Recognition of an S24 family peptidase by a nanobody

The target is an S24 family peptidase from Thalassobaculum sp., possibly a single domain of it: MTGSALAIARIEDLSRGRLLPVSTDGMEPTLHERGYAVVAPCDRVSSDGVYVLLHQGATIYRRCQLRVDGQIRLTLDNVAYRGAADCDMPTDEANAMVLGRVVGVCNAI

The starting binder is a nanobody: DVQLVESGGGLVQPGGSLRLSCAASESISDSDDMAWYRQGPGEQRELVAVIFGGGATIYADSVKGRFTISRDNAKNMVYLLMSNLRPEDTAVYYCNRLWDGPWGQGTQVTVSS

Folding the sequences together gives this model.
Amino acid sequence: MTGSALAIARIEDLSRGRLLPVSTDGMEPTLHERGYAVVAPCDRVSSDGVYVLLHQGATIYRRCQLRVDGQIRLTLDNVAYRGAADCDMPTDEANAMVLGRVVGVCNAI
Amino acid sequence: DVQLVESGGGLVQPGGSLRLSCAASESISDSDDMAWYRQGPGEQRELVAVIFGGGATIYADSVKGRFTISRDNAKNMVYLLMSNLRPEDTAVYYCNRLWDGPWGQGTQVTVSS
């Protein structure tokens, strides 16, 4: 069981975050469908973590991992979709989609 | 509480160009991330372009290579230069801070022959 690395964030990061709804189950159990993510706007993948990306006019959530070969790997956390959305892309290409980093999780009531 | 007023819309032929302007009532901080959105008839509002406080930009795939977002913080202005316009670009365009509200009236862009 991977822990919720994004369940606890630095207090400073949380104060700059925005609450965005999570509308799919792709990042379960890290982000719960019908819950919220606390998102700090940013323009690049600067560390491994969960990011908000702009794809075809919509926001999506992906785990982004920096590779030593200069690529970023995008994955979904939900094991039900293992491999289904995995891709590697050049850092410049990935960063052209980045809108923010998930720094916390809020369950809806 | 910054008020944002959009302008520059109008009727234009396909392939034409327009520059939209967004005037802020107070100084826009260098750290503010600004965005343009649009809403077509019967459609949901969608994100079109973002300019981050550091100057980096991001665009929806549908407008990449045709639209350019820019900012002039000294004038409290954000711009959207739209070129090679298509009928599907017809929408009301709104300016705001990224993921912020409430929304103003926007500016209508109509692309029609």

Residues are numbered sequentially along each chain, not by an antibody convention. All structures here are computed, and every statement about binding is a prediction drawn from a modeled interface, not a measurement.

The site is a largely nonpolar patch of β-strands with a more polar rim. Trp99, in the binder's CDR3, rests against target Arg18, Leu20, Val39, Pro41, Val52 and Leu99, while the binder's Leu98 meets Pro41 and its Asp100 forms a salt bridge with Arg18. From CDR2, Phe52 lies against target Cys42, Asp43 and Leu99, Ala56 touches Asp43, and Ile58 covers the target's stretch from Ala96 to Leu99. Framework Leu47 contacts target Leu54 and Leu99.

Mutations always refer to the binder. Each trial is compared with the parent sequence, meaning the best design up to that point.

The first trial, Phe52His+Trp99Met, changes the ring beside target Cys42, Asp43 and Leu99 and the indole that spans the strands. The variant is predicted to bind worse than the parent sequence, and it has no reliable bound structure. Histidine is more polar than phenylalanine and methionine lacks a flat face, so either could weaken the nonpolar contact.

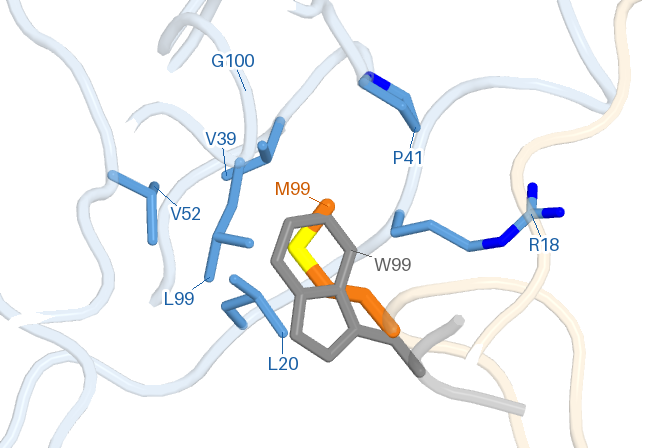
Trp99Met near target Arg18, Leu20, Val39 and Pro41, with the old side chain gray, the new one orange and target residues blue. Each close-up shows one of several predicted models, with close polar atoms joined by dashes; only those that persist from model to model count as bonds in the text.

Val50Gly+Phe52Leu+Trp99Arg alters the same aromatic positions, along with a valine that grazes target Leu99. This variant is expected to associate less readily, and its placement is uncertain. Arginine would bring positive charge onto nonpolar residues near target Arg18, a plausible cost, though it cannot be separated from the loss of bulk at positions 50 and 52.

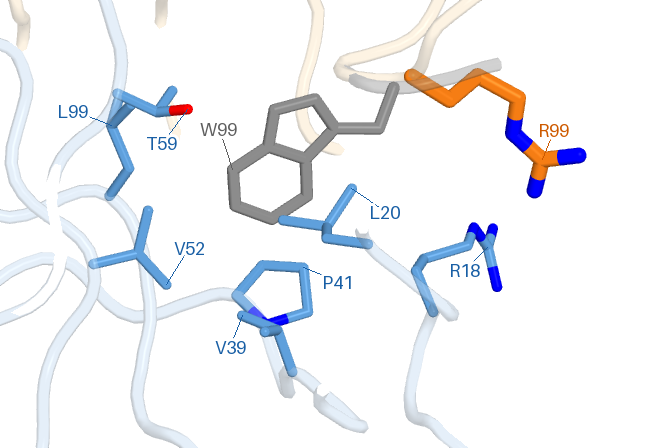
Trp99Arg, laid onto the parent's pose, near target Arg18, Leu20, Val39 and Pro41.

In Asp33Asn+Tyr59His+Leu98Ile, the original Asp33 brushes target Pro41, Tyr59 brushes target Leu54, and Leu98 sits against Pro41. The combination is predicted to reduce affinity. No dependable complex emerges, and the contacts do not reveal which of these modest substitutions matters.

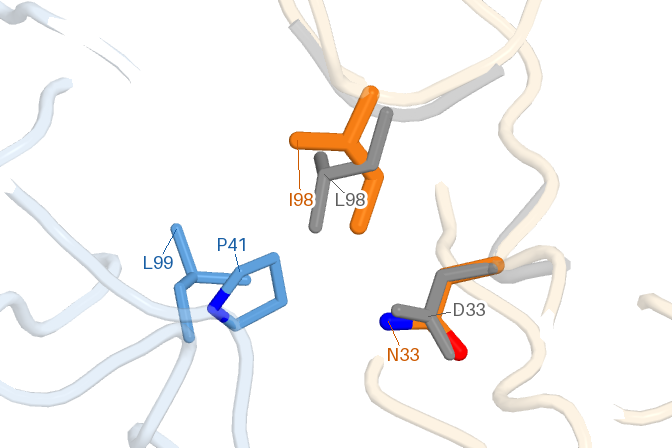
Leu98Ile and Asp33Asn, laid onto the parent's pose, with target Pro41 and Leu99.

Ile58Thr replaces the side chain covering target Ala96, Met97, Val98 and Leu99. In a word, the prediction is better, and the variant becomes the parent sequence. Threonine keeps Met97 and Leu99, gives up close contact with Ala96 and Val98, and reaches target Leu54. It retains isoleucine's β-branch but is smaller and carries a hydroxyl, which may suit a spot where nonpolar side chains meet exposed backbone.

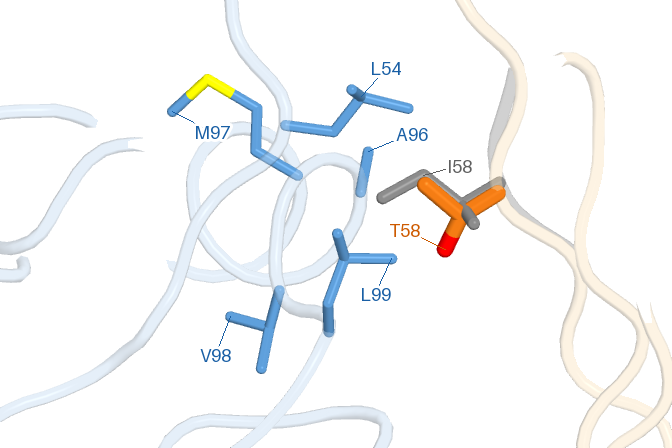
Ile58Thr with target Leu54, Ala96, Met97, Val98 and Leu99.

Thr58Gln+Leu98Tyr+Asp100Gln changes that threonine, the leucine on target Pro41 and the aspartate paired with target Arg18. It is predicted to leave the nanobody a far poorer binder, with no trustworthy docked arrangement. Neutral glutamine cannot keep the salt bridge, and tyrosine needs more room than leucine, but the blame cannot be assigned to one mutation.

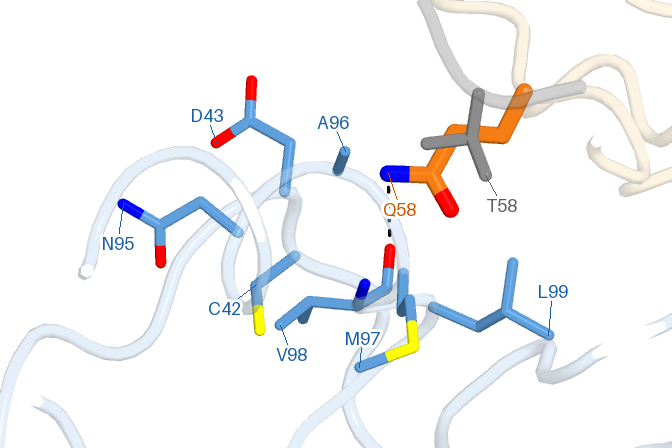
Thr58Gln near target Asp43 and the segment from Asn95 to Leu99.

Asp33Tyr+Leu98Trp puts large rings at two positions facing target Pro41, which the aspartate touches lightly and the leucine more fully. The variant is predicted to bind far worse. Its bound structure is unresolved, so crowding around the proline is only a likely explanation.

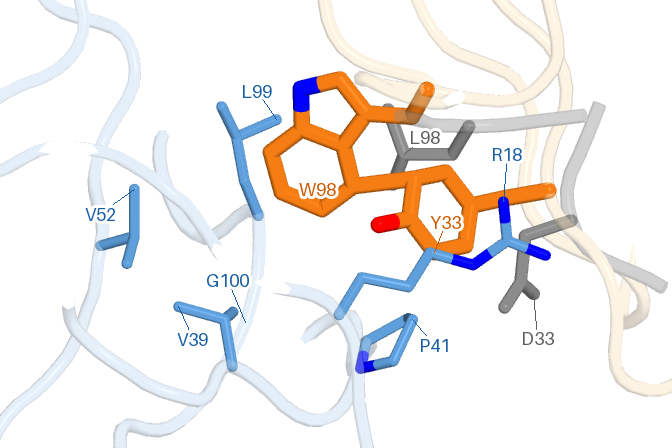
Leu98Trp and Asp33Tyr near target Arg18, Val39, Pro41 and Leu99.

Thr58Asp+Tyr59Phe+Leu98Tyr modifies the threonine against target Leu54, Met97 and Leu99, the tyrosine skimming Leu54, and the leucine on Pro41. Association is expected to be much less favorable, and the model cannot settle on a complex. A ring at position 98 is again a suspect, as is a negative charge at 58, close to backbone carbonyls and target Asp43.

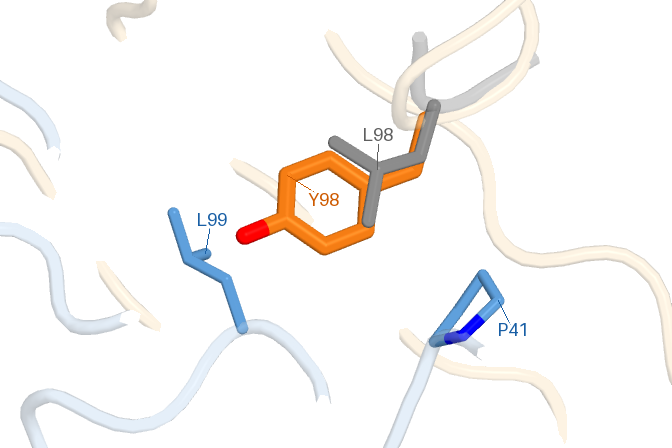
Leu98Tyr, laid onto the parent's pose, with target Pro41 and Leu99.

Phe52Val changes only the ring lying against target Cys42, Asp43 and Leu99. It is predicted to reduce affinity sharply, and no credible binding geometry remains. Here the loss belongs to one position. Valine is nonpolar too, so the site probably needs the reach or flat face of phenylalanine as well as its hydrophobicity.

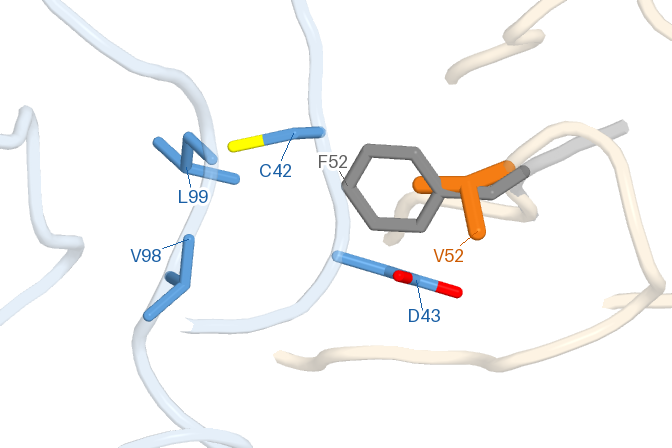
Phe52Val, laid onto the parent's pose, with target Cys42, Asp43, Val98 and Leu99.

Val50Glu+Thr58Gly+Tyr59Thr involves light contacts from Val50 to target Leu99 and from Tyr59 to target Leu54, plus the threonine that meets both leucines and Met97. The predicted verdict is much worse, with no well-defined complex. Placing a carboxylate by a nonpolar patch while stripping away neighboring side chains could be costly on both counts.

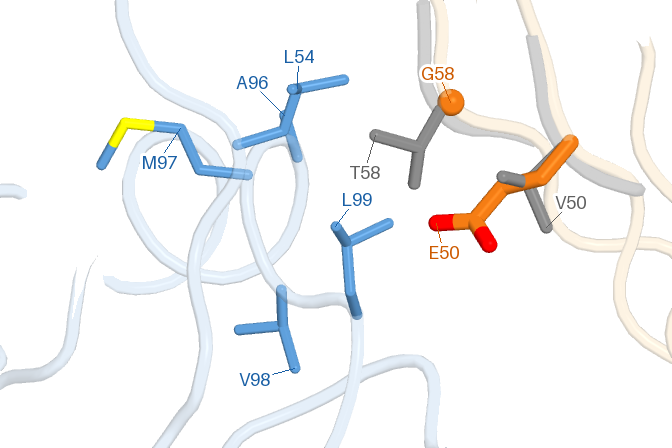
Thr58Gly and Val50Glu, laid onto the parent's pose, with target Leu54 and Ala96 to Leu99.

Thr58Asn exchanges one small polar residue for another at the contact with target Leu54, Met97 and Leu99. It is predicted to make the nanobody a poorer binder. Asparagine touches target Ala96 and hydrogen bonds to the backbone of target Val98, but loses threonine's packing partners. The new bond apparently does not repay that loss.

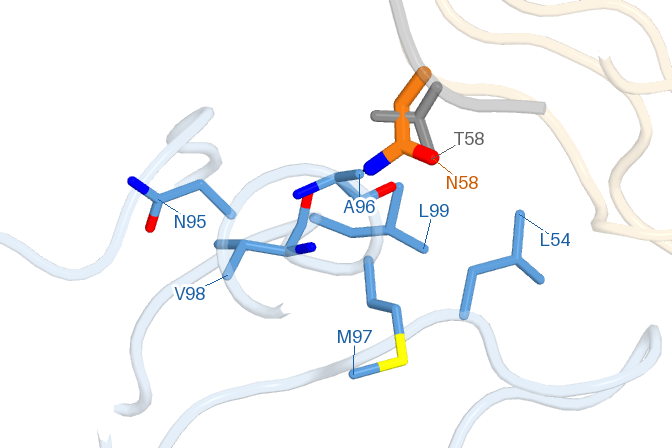
Thr58Asn with target Leu54 and the segment from Asn95 to Leu99.

Leu98Phe alters just the side chain resting on target Pro41. The variant is predicted to bind far worse and cannot be placed with confidence. Aromatic rings often stack well on proline, but this position seems to need leucine's size and shape. That reading also fits the earlier combinations containing tyrosine, tryptophan or isoleucine here.

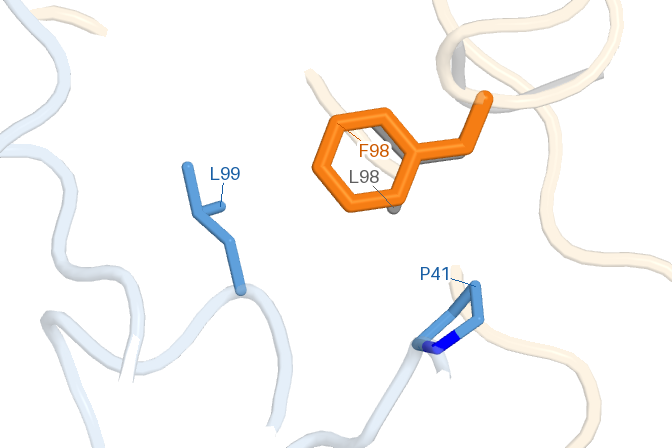
Leu98Phe with target Pro41 and Leu99.

Phe52Ala trims the side chain against target Cys42, Asp43 and Leu99 to a methyl group. The variant is expected to associate far less readily, again without a reliable structure. Together with the valine result, this suggests that the ring fills space that small side chains leave empty.

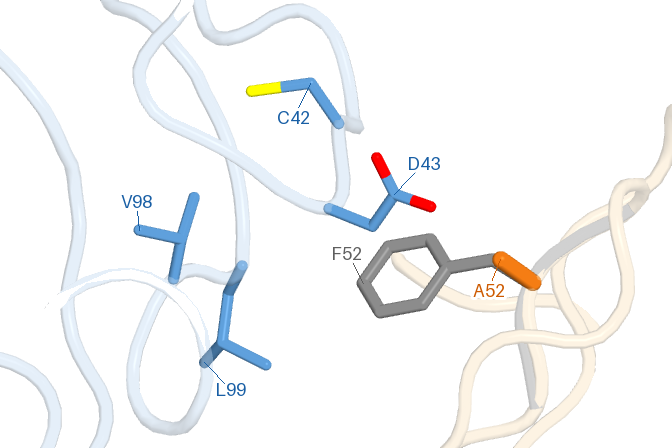
Phe52Ala, laid onto the parent's pose, with target Cys42, Asp43, Val98 and Leu99.

Ala56Thr+Trp99Phe changes the alanine touching target Asp43 and the indole spread across the strands. The pair is predicted to enhance affinity, and both mutations enter the parent sequence. Thr56 stays against Asp43 and adds a hydrogen bond to it. Phe99 keeps target Arg18, Leu20, Val39 and Leu99 but releases Pro41 and Val52, while binder Thr58 loosens its contact with target Leu99. Unlike methionine or arginine, phenylalanine preserves an aromatic face on the strands, although either mutation could account for the gain.

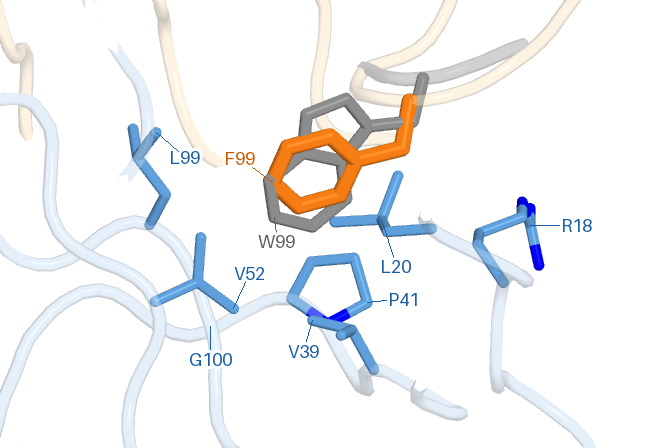
Trp99Phe with target Arg18, Leu20, Val39, Pro41, Val52 and Leu99.

Asp33Ser+Phe52Ile+Thr58His replaces the aspartate grazing target Pro41, the ring by target Cys42, Asp43 and Leu99, and a threonine that now only skims target Leu54, Ala96, Val98 and Leu99. In short, the prediction is much worse, and the mode of binding is uncertain. Removing Phe52 may be enough to explain it, given the single substitutions there.

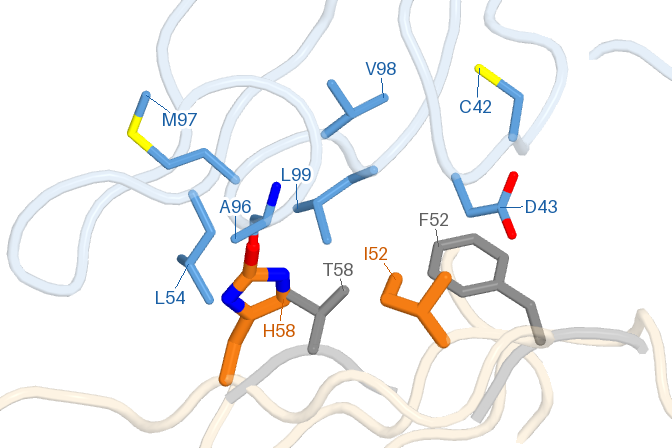
Phe52Ile and Thr58His with target Cys42, Asp43, Leu54 and Ala96 to Leu99.

Ile28Leu+Asp33Val+Thr58Lys combines a CDR1 position that has no steady target contact with the light contacts of Asp33 and Thr58 just described. It is predicted to leave the nanobody a better binder, and all three mutations are carried forward. Leu28 still makes no lasting contact. Val33 settles against target Pro41, which binder Phe52 now also reaches. Lys58 hydrogen bonds to the backbone of target Asp43, Asn95 and Val98, and lies against Asp43, Ala96 and Val98. Valine plausibly suits the nonpolar proline better than aspartate does, and lysine can carry an amino group out to backbone carbonyls, but their shares of the gain are unknown.

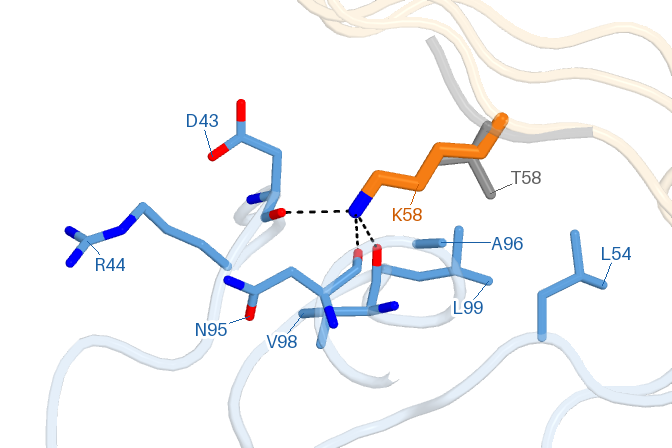
Thr58Lys with target Asp43, Arg44, Asn95, Ala96 and Val98.

Lys58Met changes the residue bonded to the backbone of target Asp43, Asn95 and Val98. The variant is predicted to bind far worse, and no convincing complex is obtained. Methionine is similarly long and flexible but has neither the charge nor the hydrogen bond donors, which implies that lysine's amino group matters more than its bulk.

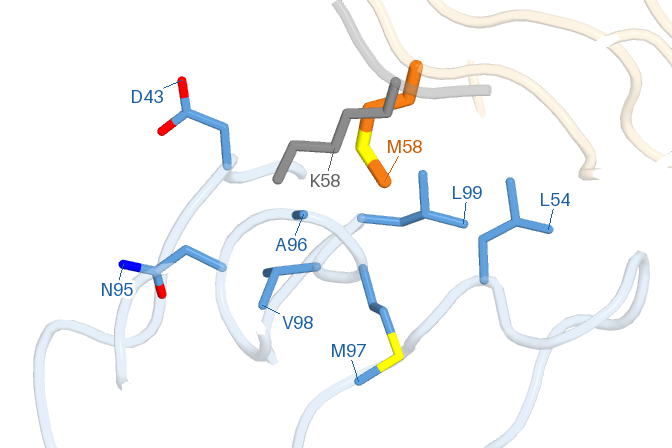
Lys58Met with target Asp43, Leu54 and Asn95 to Leu99.

Thr56Ile replaces the threonine that touches and hydrogen bonds to target Asp43. The variant is expected to associate about as readily as the parent sequence, which is retained. Isoleucine keeps the contact without the bond. The hydroxyl therefore seems dispensable in this background, perhaps because water serves the aspartate equally well.

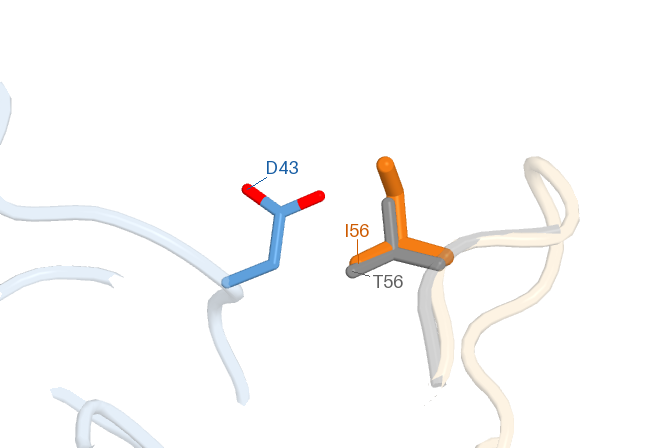
Thr56Ile with target Asp43.

The best design overall carries Ile28Leu+Asp33Val+Ala56Thr+Ile58Lys+Trp99Phe. It is predicted to bind far better than the starting nanobody, though its modeled interface is only moderately confident.

Its sequence is: DVQLVESGGGLVQPGGSLRLSCAASESLSDSDVMAWYRQGPGEQRELVAVIFGGGTTKYADSVKGRFTISRDNAKNMVYLLMSNLRPEDTAVYYCNRLFDGPWGQGTQVTVSS

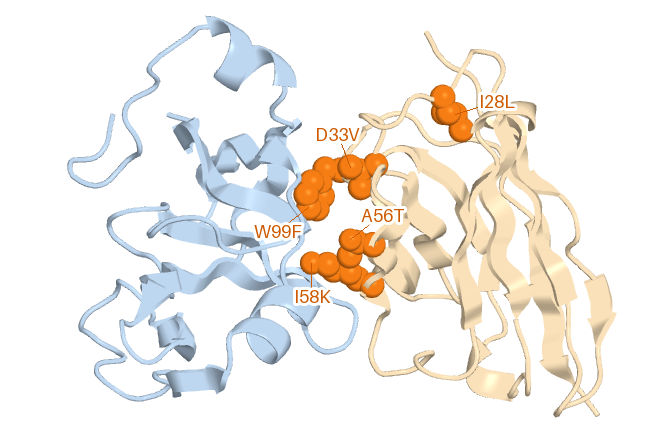
The final complex, with the target pale blue, the binder pale orange and side chains that differ from the start as orange spheres.

For this target, the predictions favor a closely fitted nonpolar center with a polar anchor at its edge. The binder's Phe52 covers target Pro41, Cys42, Asp43 and Leu99, and its Phe99 lies on target Arg18, Leu20, Val39 and Leu99. Position 52 has the clearest need for its ring, while position 99 accepts phenylalanine or tryptophan. Leucine is preferred at 98, and valine at 33 is compatible with target Pro41. Binder Leu47, against the target's Leu54 and Leu99, is never varied. At the edge, the predictions favor lysine at 58, donating hydrogen bonds to the target backbone, while position 56 takes threonine or isoleucine about equally.

They disfavor shrinking Phe52, putting a ring at 98 and replacing Lys58 with a nonpolar chain. On weaker evidence, from combined mutations only, they also argue against nonaromatic residues at 99, acidic residues at 50 or 58, and giving up the salt bridge from binder Asp100 to target Arg18.